# Mutating a minibinder against a Lolium tubulin-folding cofactor

The target is tubulin-folding cofactor A-like isoform X1 from Lolium, possibly a single domain of it: MATLRSLKIKTSTCMRVARELRSYEEVVGREAAKTAVMKNRGADLDDLKQQQENVLAESRMMVPDCHKRLDAAVADLKATLAELMR

The starting design is a 77-residue minibinder: MSDKEKVQAFIKALQKGDKEEIQRLINSADPFVAILLFIAYLVFQAKNTEDPEEKKELIKFFKDGPAYKLLEKVLNQ

Predicted structure:
């Protein structure tokens, strides 16, 4: 049985996952832009480049996982609200 | 329709008790819009509940977290 408390909790979960996804997407966008700039300038920054590529790769790995978690959380929230509105 | 317009339509559907339109908007919503619609539902409940404990809980939920600001940002864009 759906309750208002359950809806509040599920809404909070969705917002947290959406915020995480946005955060990873922002890192991906920022670090990809920095990598493109360095490549165009021919910078020889072996250590810095390695560090930035590691951050970008980690963030890219997290985006699909966050999408899956967000989709699941939103589907659960939609089902809960539909039950409340019956 | 923009995200703002979708939220406004949902609020109007809640006020009218138009269950078919409520369901249509929920079913067609992408995940971000869906979150906004659920926040709007909770605001509606906070305004309309006759249970003072429920009202206090909902007001606290909005004061302690980012939900109301997120909704307000979209509605004021």
């Amino acid at each position: 049985m759906a309750t208002l408390r359950s809806l509040k909790i599920k809404t909070s979960t969705c917002m947290r996952v959406a915020r995480e996804l946005r955060s990873y997407e922002e890192v991906v966008g920022r670090e990809a832009a920095k990598t493109a700039v360095m490549k165009n300038r021919g910078a020889d920054l072996d250590d810095l480049k390695q560090q930035q590529e590691n951050v970008l790769a980690e963030s890219r790995m997290m985006v699909p996982d966050c999408h899956k978690r967000l989709d699941a959380a939103v589907a659960d929230l939609k089902a809960t609200l539909a039950e409340l509105m019956r | 329709m923009s995200d703002k317009e979708k939220v406004q339509a949902f609020i109007k559907a809640l006020q009218k008790g138009d269950k078919e339109e409520i369901q249509r908007l929920i079913n067609s919503a992408d995940p971000f819009v869906a979150i906004l619609l659920f926040i709007a539902y909770l605001v509606f409940q906070a305004k309309n509940t006759e249970d003072p404990e429920e009202k206090k809980e909902l007001i606290k939920f909005f004061k302690d977290g980012p939900a109301y600001k997120l909704l307000e940002k979209v509605l004021n864009q």

The site is helical and largely nonpolar. One target stretch presents Leu4, Leu7, Lys8, Thr11, Cys14 and Met15, and another presents Leu70, Val74, Leu77, Lys78, Leu81 and Met85.

All structures and effects described here are a model's predictions, plausible but not verified by measurement. Each mutant is made from and compared with the reference, the best design so far. Mutations are always in the binder.

## Phe38Tyr

Problem: What does adding a hydroxyl to Phe38, in helix 3, do?

Solution: Phe38Tyr is predicted to be tolerated, without benefit, so the reference stays. Phenylalanine rests on target Leu77 and Leu81. Tyrosine also reaches target Lys10, Cys14 and Thr80, but binder Leu42 loses target Leu7. Broader contact alone need not improve a design.

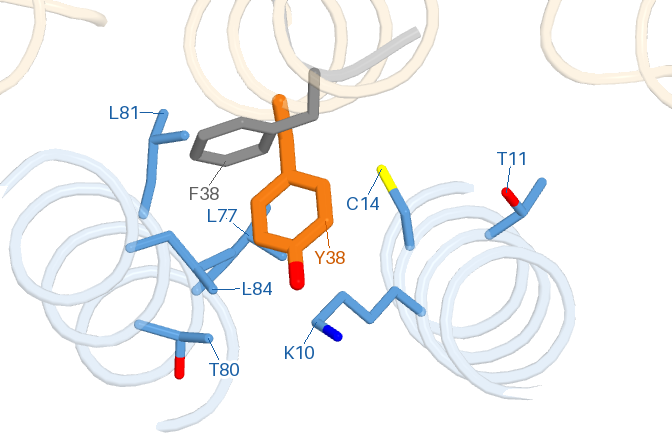
Phe38Tyr near target Lys10, Cys14, Leu77, Thr80 and Leu81, with the old side chain gray, the new one orange and target residues blue. Here and below, any dashes link polar atoms that lie close in one sampled model; the discussion ignores those that don't recur across predictions.

## Ala29Asp

Problem: How does an aspartate fare in the loop beside target Lys78?

Solution: Ala29Asp is predicted to destabilize the complex and is dropped. Alanine hydrogen-bonds to Lys78 through its backbone, whereas the mutant cannot be placed reliably on the target. Opposite charges might attract, but aspartate may disturb the loop's shape.

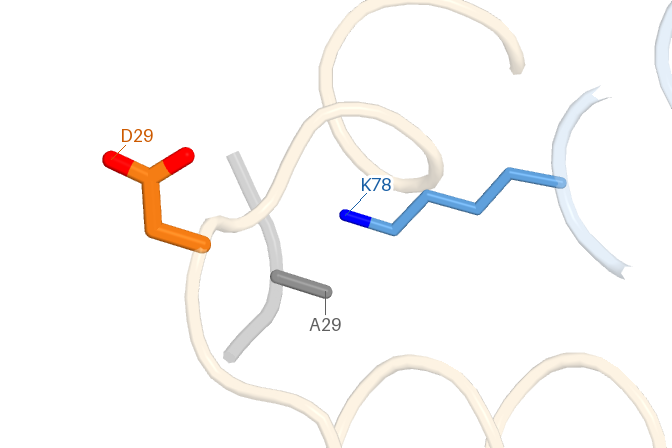
Ala29Asp near target Lys78, with the mutant superimposed on the reference pose.

## Lys19Phe

Problem: Lys19, in helix 2, only grazes target Met85 and Arg86. What happens with an aromatic ring here?

Solution: Lys19Phe is predicted to be severely damaging and is discarded. No dependable binding arrangement emerges. Such faint original contacts do not explain the large loss, though this edge position may prefer a flexible, polar side chain.

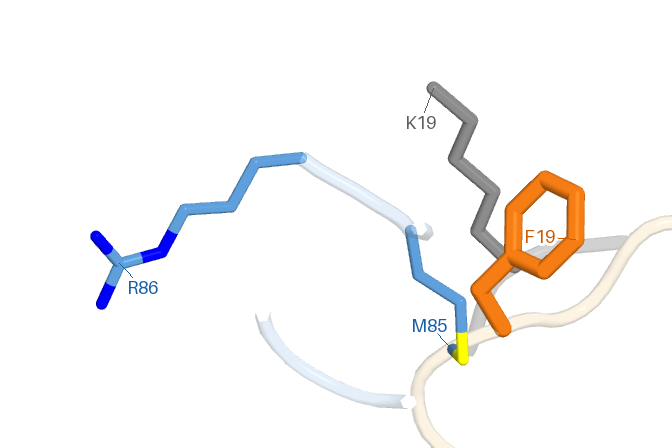
Lys19Phe beside target Met85 and Arg86.

## Phe61Ser

Problem: What follows from shrinking Phe61, in helix 4, to serine?

Solution: Phe61Ser is expected to reduce affinity, and the reference stands. The ring lies against target Lys8, while the mutant's placement is uncertain. Lysine has a long hydrocarbon stem, which serine is probably too small and polar to cover.

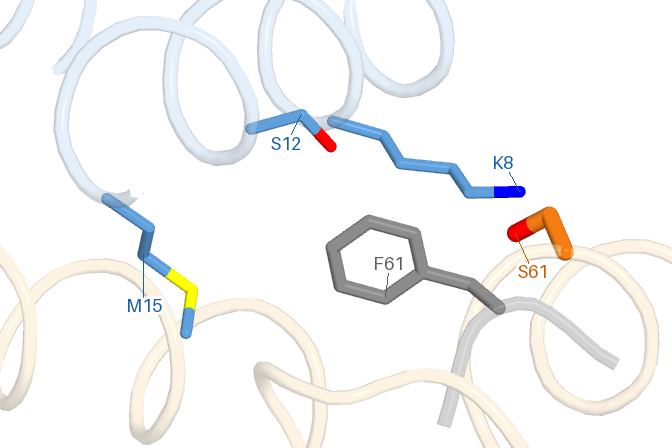
Phe61Ser with target Lys8, Ser12 and Met15.

## Leu42Tyr

Problem: How does tyrosine compare with leucine at position 42 of helix 3?

Solution: The model predicts that Leu42Tyr destabilizes the complex, so it is set aside. Leucine sits against target Leu7, but the mutant has no trustworthy pose. A rigid ring may fit this spot less well than a branched aliphatic chain.

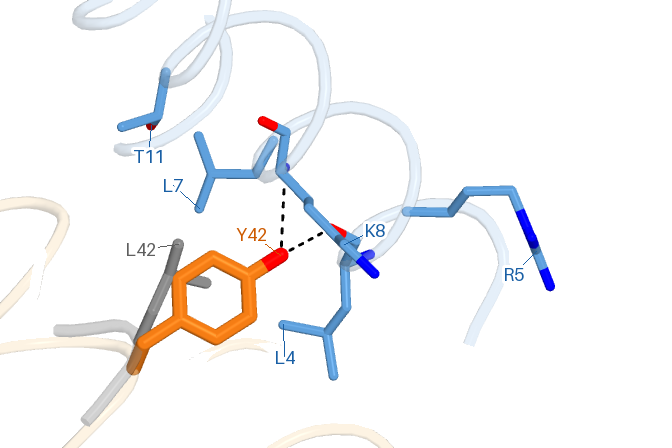
Leu42Tyr among target Leu4, Arg5, Leu7, Lys8 and Thr11.

## Ile39His

Problem: Ile39, in helix 3, brushes target Thr11 and Met15. What does histidine do in its place?

Solution: Ile39His is predicted to be damaging and is not kept. The model cannot settle on how this mutant docks. A polar ring may suit the surroundings of Met15 poorly, or upset the binder's own packing.

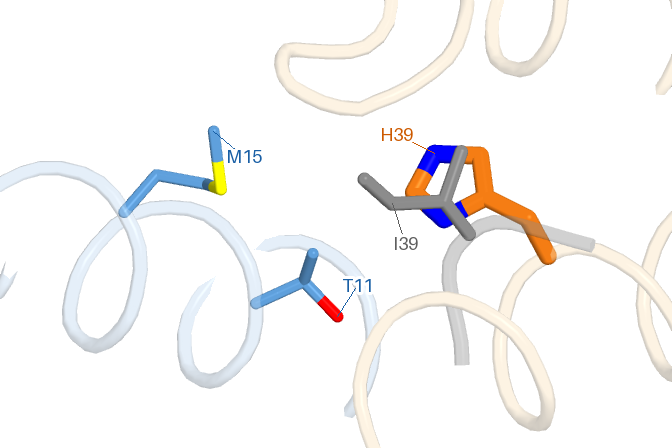
Ile39His near target Thr11 and Met15.

## Pro66Glu

Problem: What is the effect of exchanging Pro66, in helix 5, for glutamate?

Solution: Pro66Glu is predicted to stabilize the complex and becomes the reference. Proline skims target Arg19, and glutamate skims both Arg19 and Met15, without a salt bridge. Elsewhere, binder Lys19 gains a hydrogen bond to the backbone of target Met85, while binder Pro31 loses target Val74. Negative charge near the arginine may help, but the cause is unclear.

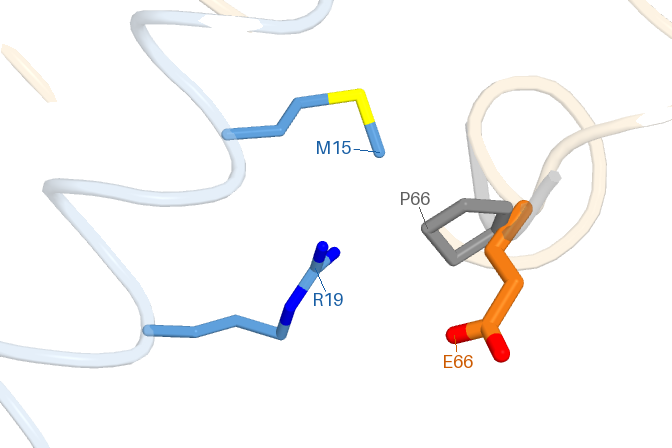
Pro66Glu near target Met15 and Arg19.

## Ala34Val

Problem: Ala34, in helix 3, now has only faint contact with target Val74 and Lys78. How does valine compare?

Solution: Reduced affinity is expected for Ala34Val, which is dropped. Valine nestles against target Val74, Leu77 and Lys78, and some packing is gained elsewhere. However, the hydrogen bonds from binder Lys19 to target Met85 and from the Ile26 backbone to target Lys78 vanish, as does binder Pro31's contact with target Leu70. The added bulk may shift the binder.

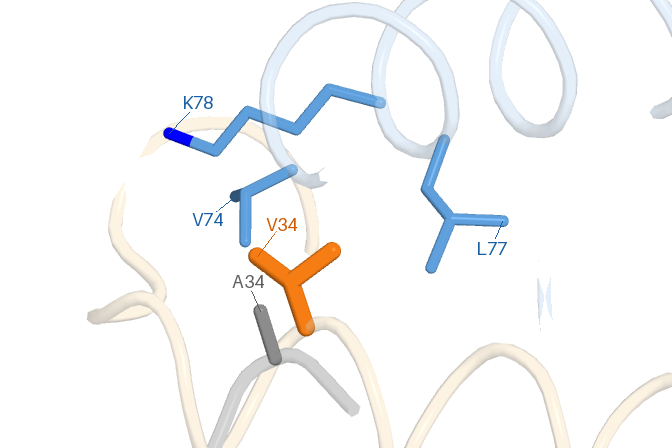
Ala34Val facing target Val74, Leu77 and Lys78.

## Phe38Trp

Problem: What happens when position 38 takes the largest aromatic side chain?

Solution: Phe38Trp is predicted to be advantageous and is carried forward. Phenylalanine here contacts target Leu77, Lys78 and Leu81. Tryptophan leaves Lys78, adds Leu7, Thr11, Thr80 and Leu84, and hydrogen-bonds to Thr11, although binder Ile26 loses its hold on Lys78. Since tyrosine also spread further without benefit, the new hydrogen bond may be what matters.

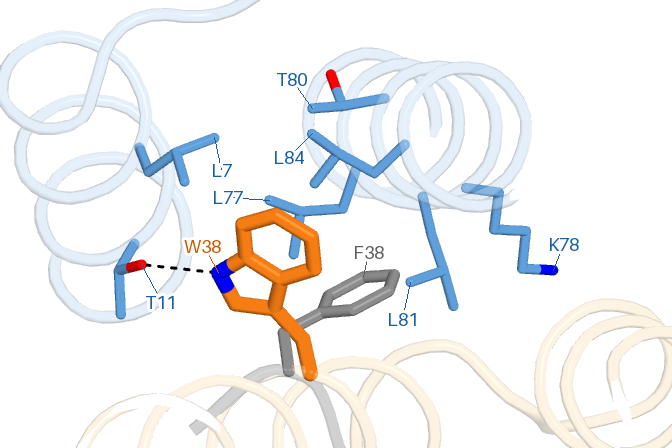
Phe38Trp with target Leu7, Thr11, Leu77, Lys78, Thr80, Leu81 and Leu84.

## Pro31Ile and Trp38Ser

Problem: What comes of changing Pro31 to isoleucine and Trp38 to serine together, both in helix 3?

Solution: The pair is expected to enhance affinity greatly, and this mutant becomes the reference. Proline touches target Leu70, while isoleucine covers both Leu70 and Val74, a natural match of nonpolar groups. Serine gives up most of tryptophan's packing but keeps target Leu77 and a hydrogen bond to Thr11.

Binder Phe10 and Leu14 now meet target Met85, and binder Gln23 hydrogen-bonds to the backbone of target Ala82, though some other packing is lost. The helices may seat differently, and neither mutation can be credited alone.

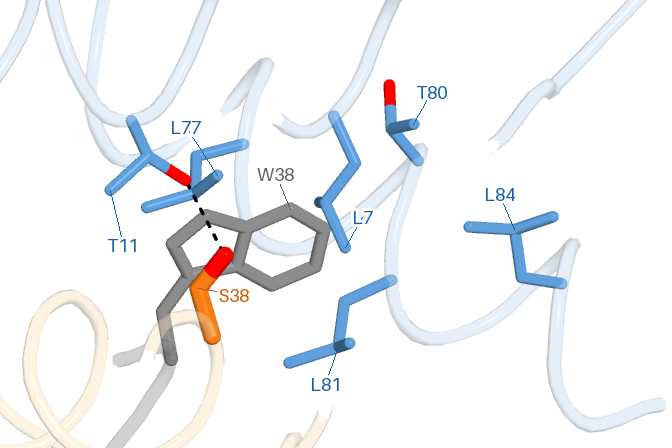
Trp38Ser with target Leu7, Thr11, Leu77, Thr80, Leu81 and Leu84.

## Glu57Gln

Problem: Glu57, in helix 4, forms a salt bridge with target Lys8. What if its charge is removed?

Solution: Glu57Gln is predicted to be tolerated, with no real change, and the reference stays. The salt bridge gives way to a glancing contact. It may contribute little because water competes for both charges.

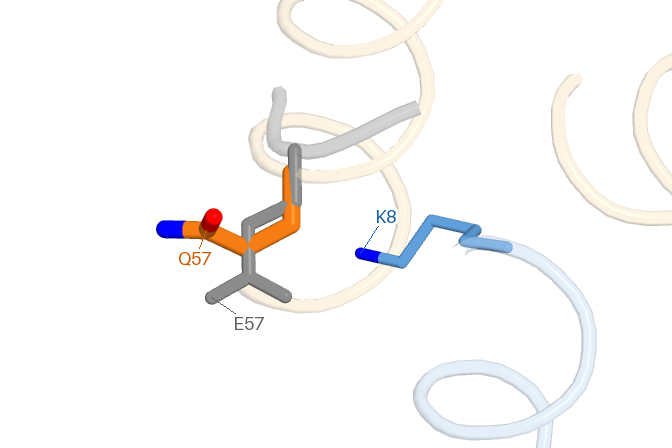
Glu57Gln beside target Lys8.

## Glu57Asp

Problem: What if position 57 keeps its charge on a shorter side chain?

Solution: Affinity is expected to stay about level with Glu57Asp, which is not adopted. Aspartate only just reaches target Lys8, so the salt bridge is lost again. Both mutants suggest that it is dispensable.

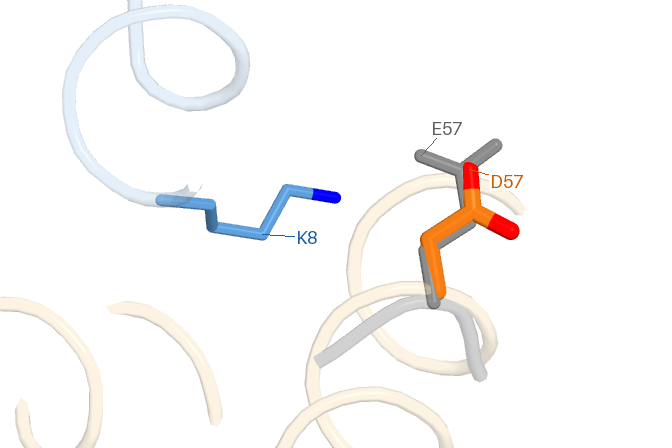
Glu57Asp beside target Lys8.

## Ile26Leu and Leu42Gln

Problem: How does leucine at position 26 in helix 2 combine with glutamine at position 42?

Solution: Together they are predicted to destabilize the complex, and the reference is unchanged. Leu26 retains isoleucine's packing against target Lys78, Leu81 and Ala82 but loses the backbone hydrogen bond to Lys78. Where Leu42 touches target Leu4, Leu7 and Lys8, glutamine keeps only Leu7 and adds a hydrogen bond to Thr11. Binder Leu14 and Gln23 also lose their contacts. This mutant alone cannot assign the blame.

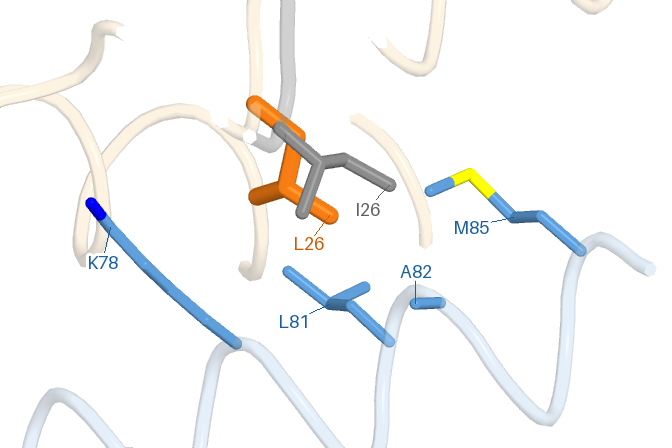
Ile26Leu with target Lys78, Leu81, Ala82 and Met85.

## Ile26Leu

Problem: What does Ile26Leu do by itself?

Solution: It is predicted to be tolerated but no better, so it is not kept. Leucine preserves both the packing and the backbone hydrogen bond to target Lys78, although binder Leu14 and Gln23 again lose their contacts. This points to Leu42Gln as the likely problem in the pair, perhaps because a hydrogen bond cannot repay the lost nonpolar packing.

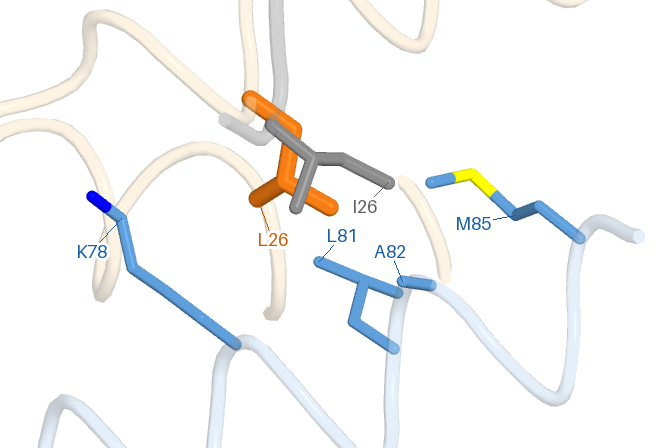
Ile26Leu as a single mutation, near target Lys78, Leu81, Ala82 and Met85.

## Leu42Phe

Problem: How does a wholly nonpolar ring fare at position 42?

Solution: Leu42Phe is expected to reduce affinity and is discarded. Phenylalanine touches target Leu4, Leu7 and Lys8 just as leucine does, but binder Leu58 loses Lys8. Taken with tyrosine and glutamine, this suggests that leucine's shape matters as well as its hydrophobicity.

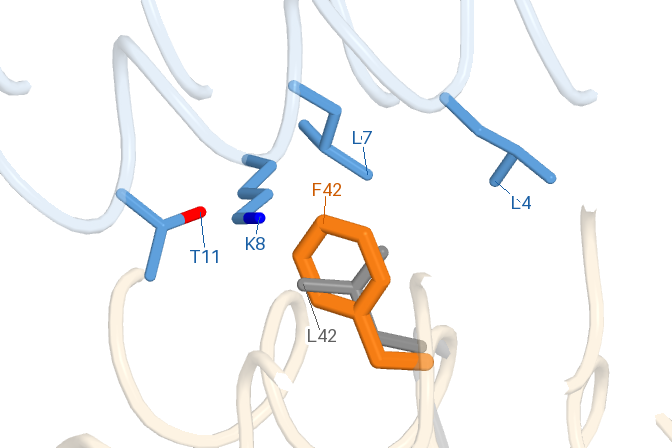
Leu42Phe among target Leu4, Leu7, Lys8 and Thr11.

## Gln23Met

Problem: What happens when Gln23, in helix 2, becomes methionine?

Solution: Little change in affinity is expected from Gln23Met, and the reference remains. Methionine still leans on target Ala82 but lacks glutamine's hydrogen bond to its backbone. Binder Phe10 loses target Met85, while binder Tyr41 gains target Leu84. The hydrogen bond appears to be optional.

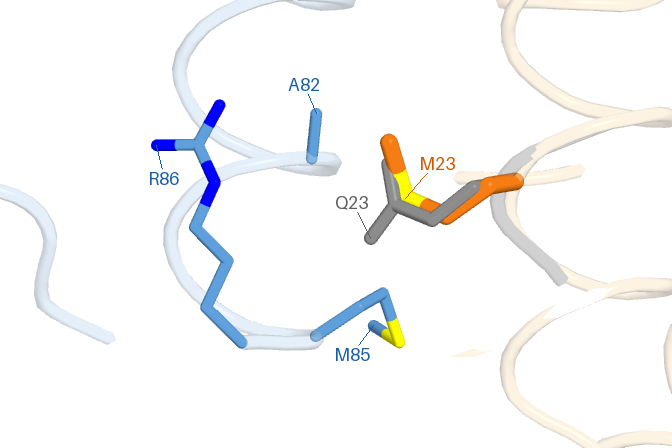
Gln23Met near target Ala82, Met85 and Arg86.

## The final design

The best design comes from the Pro31Ile and Trp38Ser mutant, and differs from the start by Pro31Ile, Phe38Ser and Pro66Glu. It is predicted to form a much more stable complex, with a confidently modelled interface.

Final sequence: MSDKEKVQAFIKALQKGDKEEIQRLINSADIFVAILLSIAYLVFQAKNTEDPEEKKELIKFFKDGEAYKLLEKVLNQ

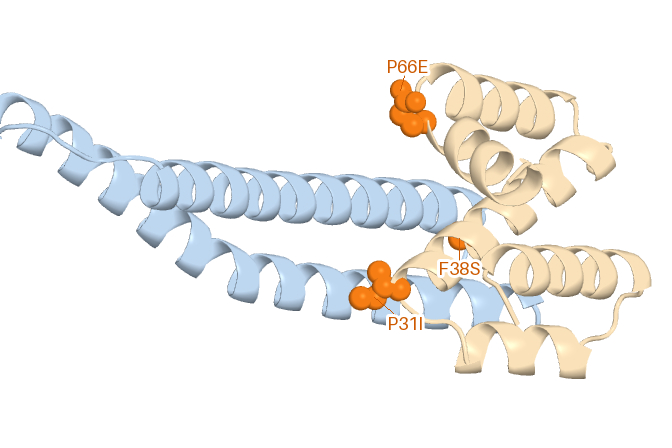
The final complex, with the target pale blue, the binder pale orange and the side chains that differ from the start as orange spheres.

## What this target wants

The predictions favor closely fitted nonpolar packing along both target stretches. Binder Leu42, Leu58 and Phe61 cover the region around target Leu4, Leu7 and Lys8, and binder Tyr41 bridges to target Leu81 and Met85. Isoleucine or leucine at position 26 suits target Lys78, Leu81 and Ala82. Ile31 against target Leu70 and Val74 is favored in combination with Ser38.

Among polar features, the predictions favor a hydrogen-bonding side chain at position 38 that reaches target Thr11, lysine at 19 near target Met85, and glutamate at 66 near target Arg19. The salt bridge at 57 and the hydrogen bond at 23 seem expendable.

The predictions argue against rings or glutamine at 42, serine at 61, histidine at 39, valine at 34, aspartate at 29 and, most strongly, phenylalanine at 19.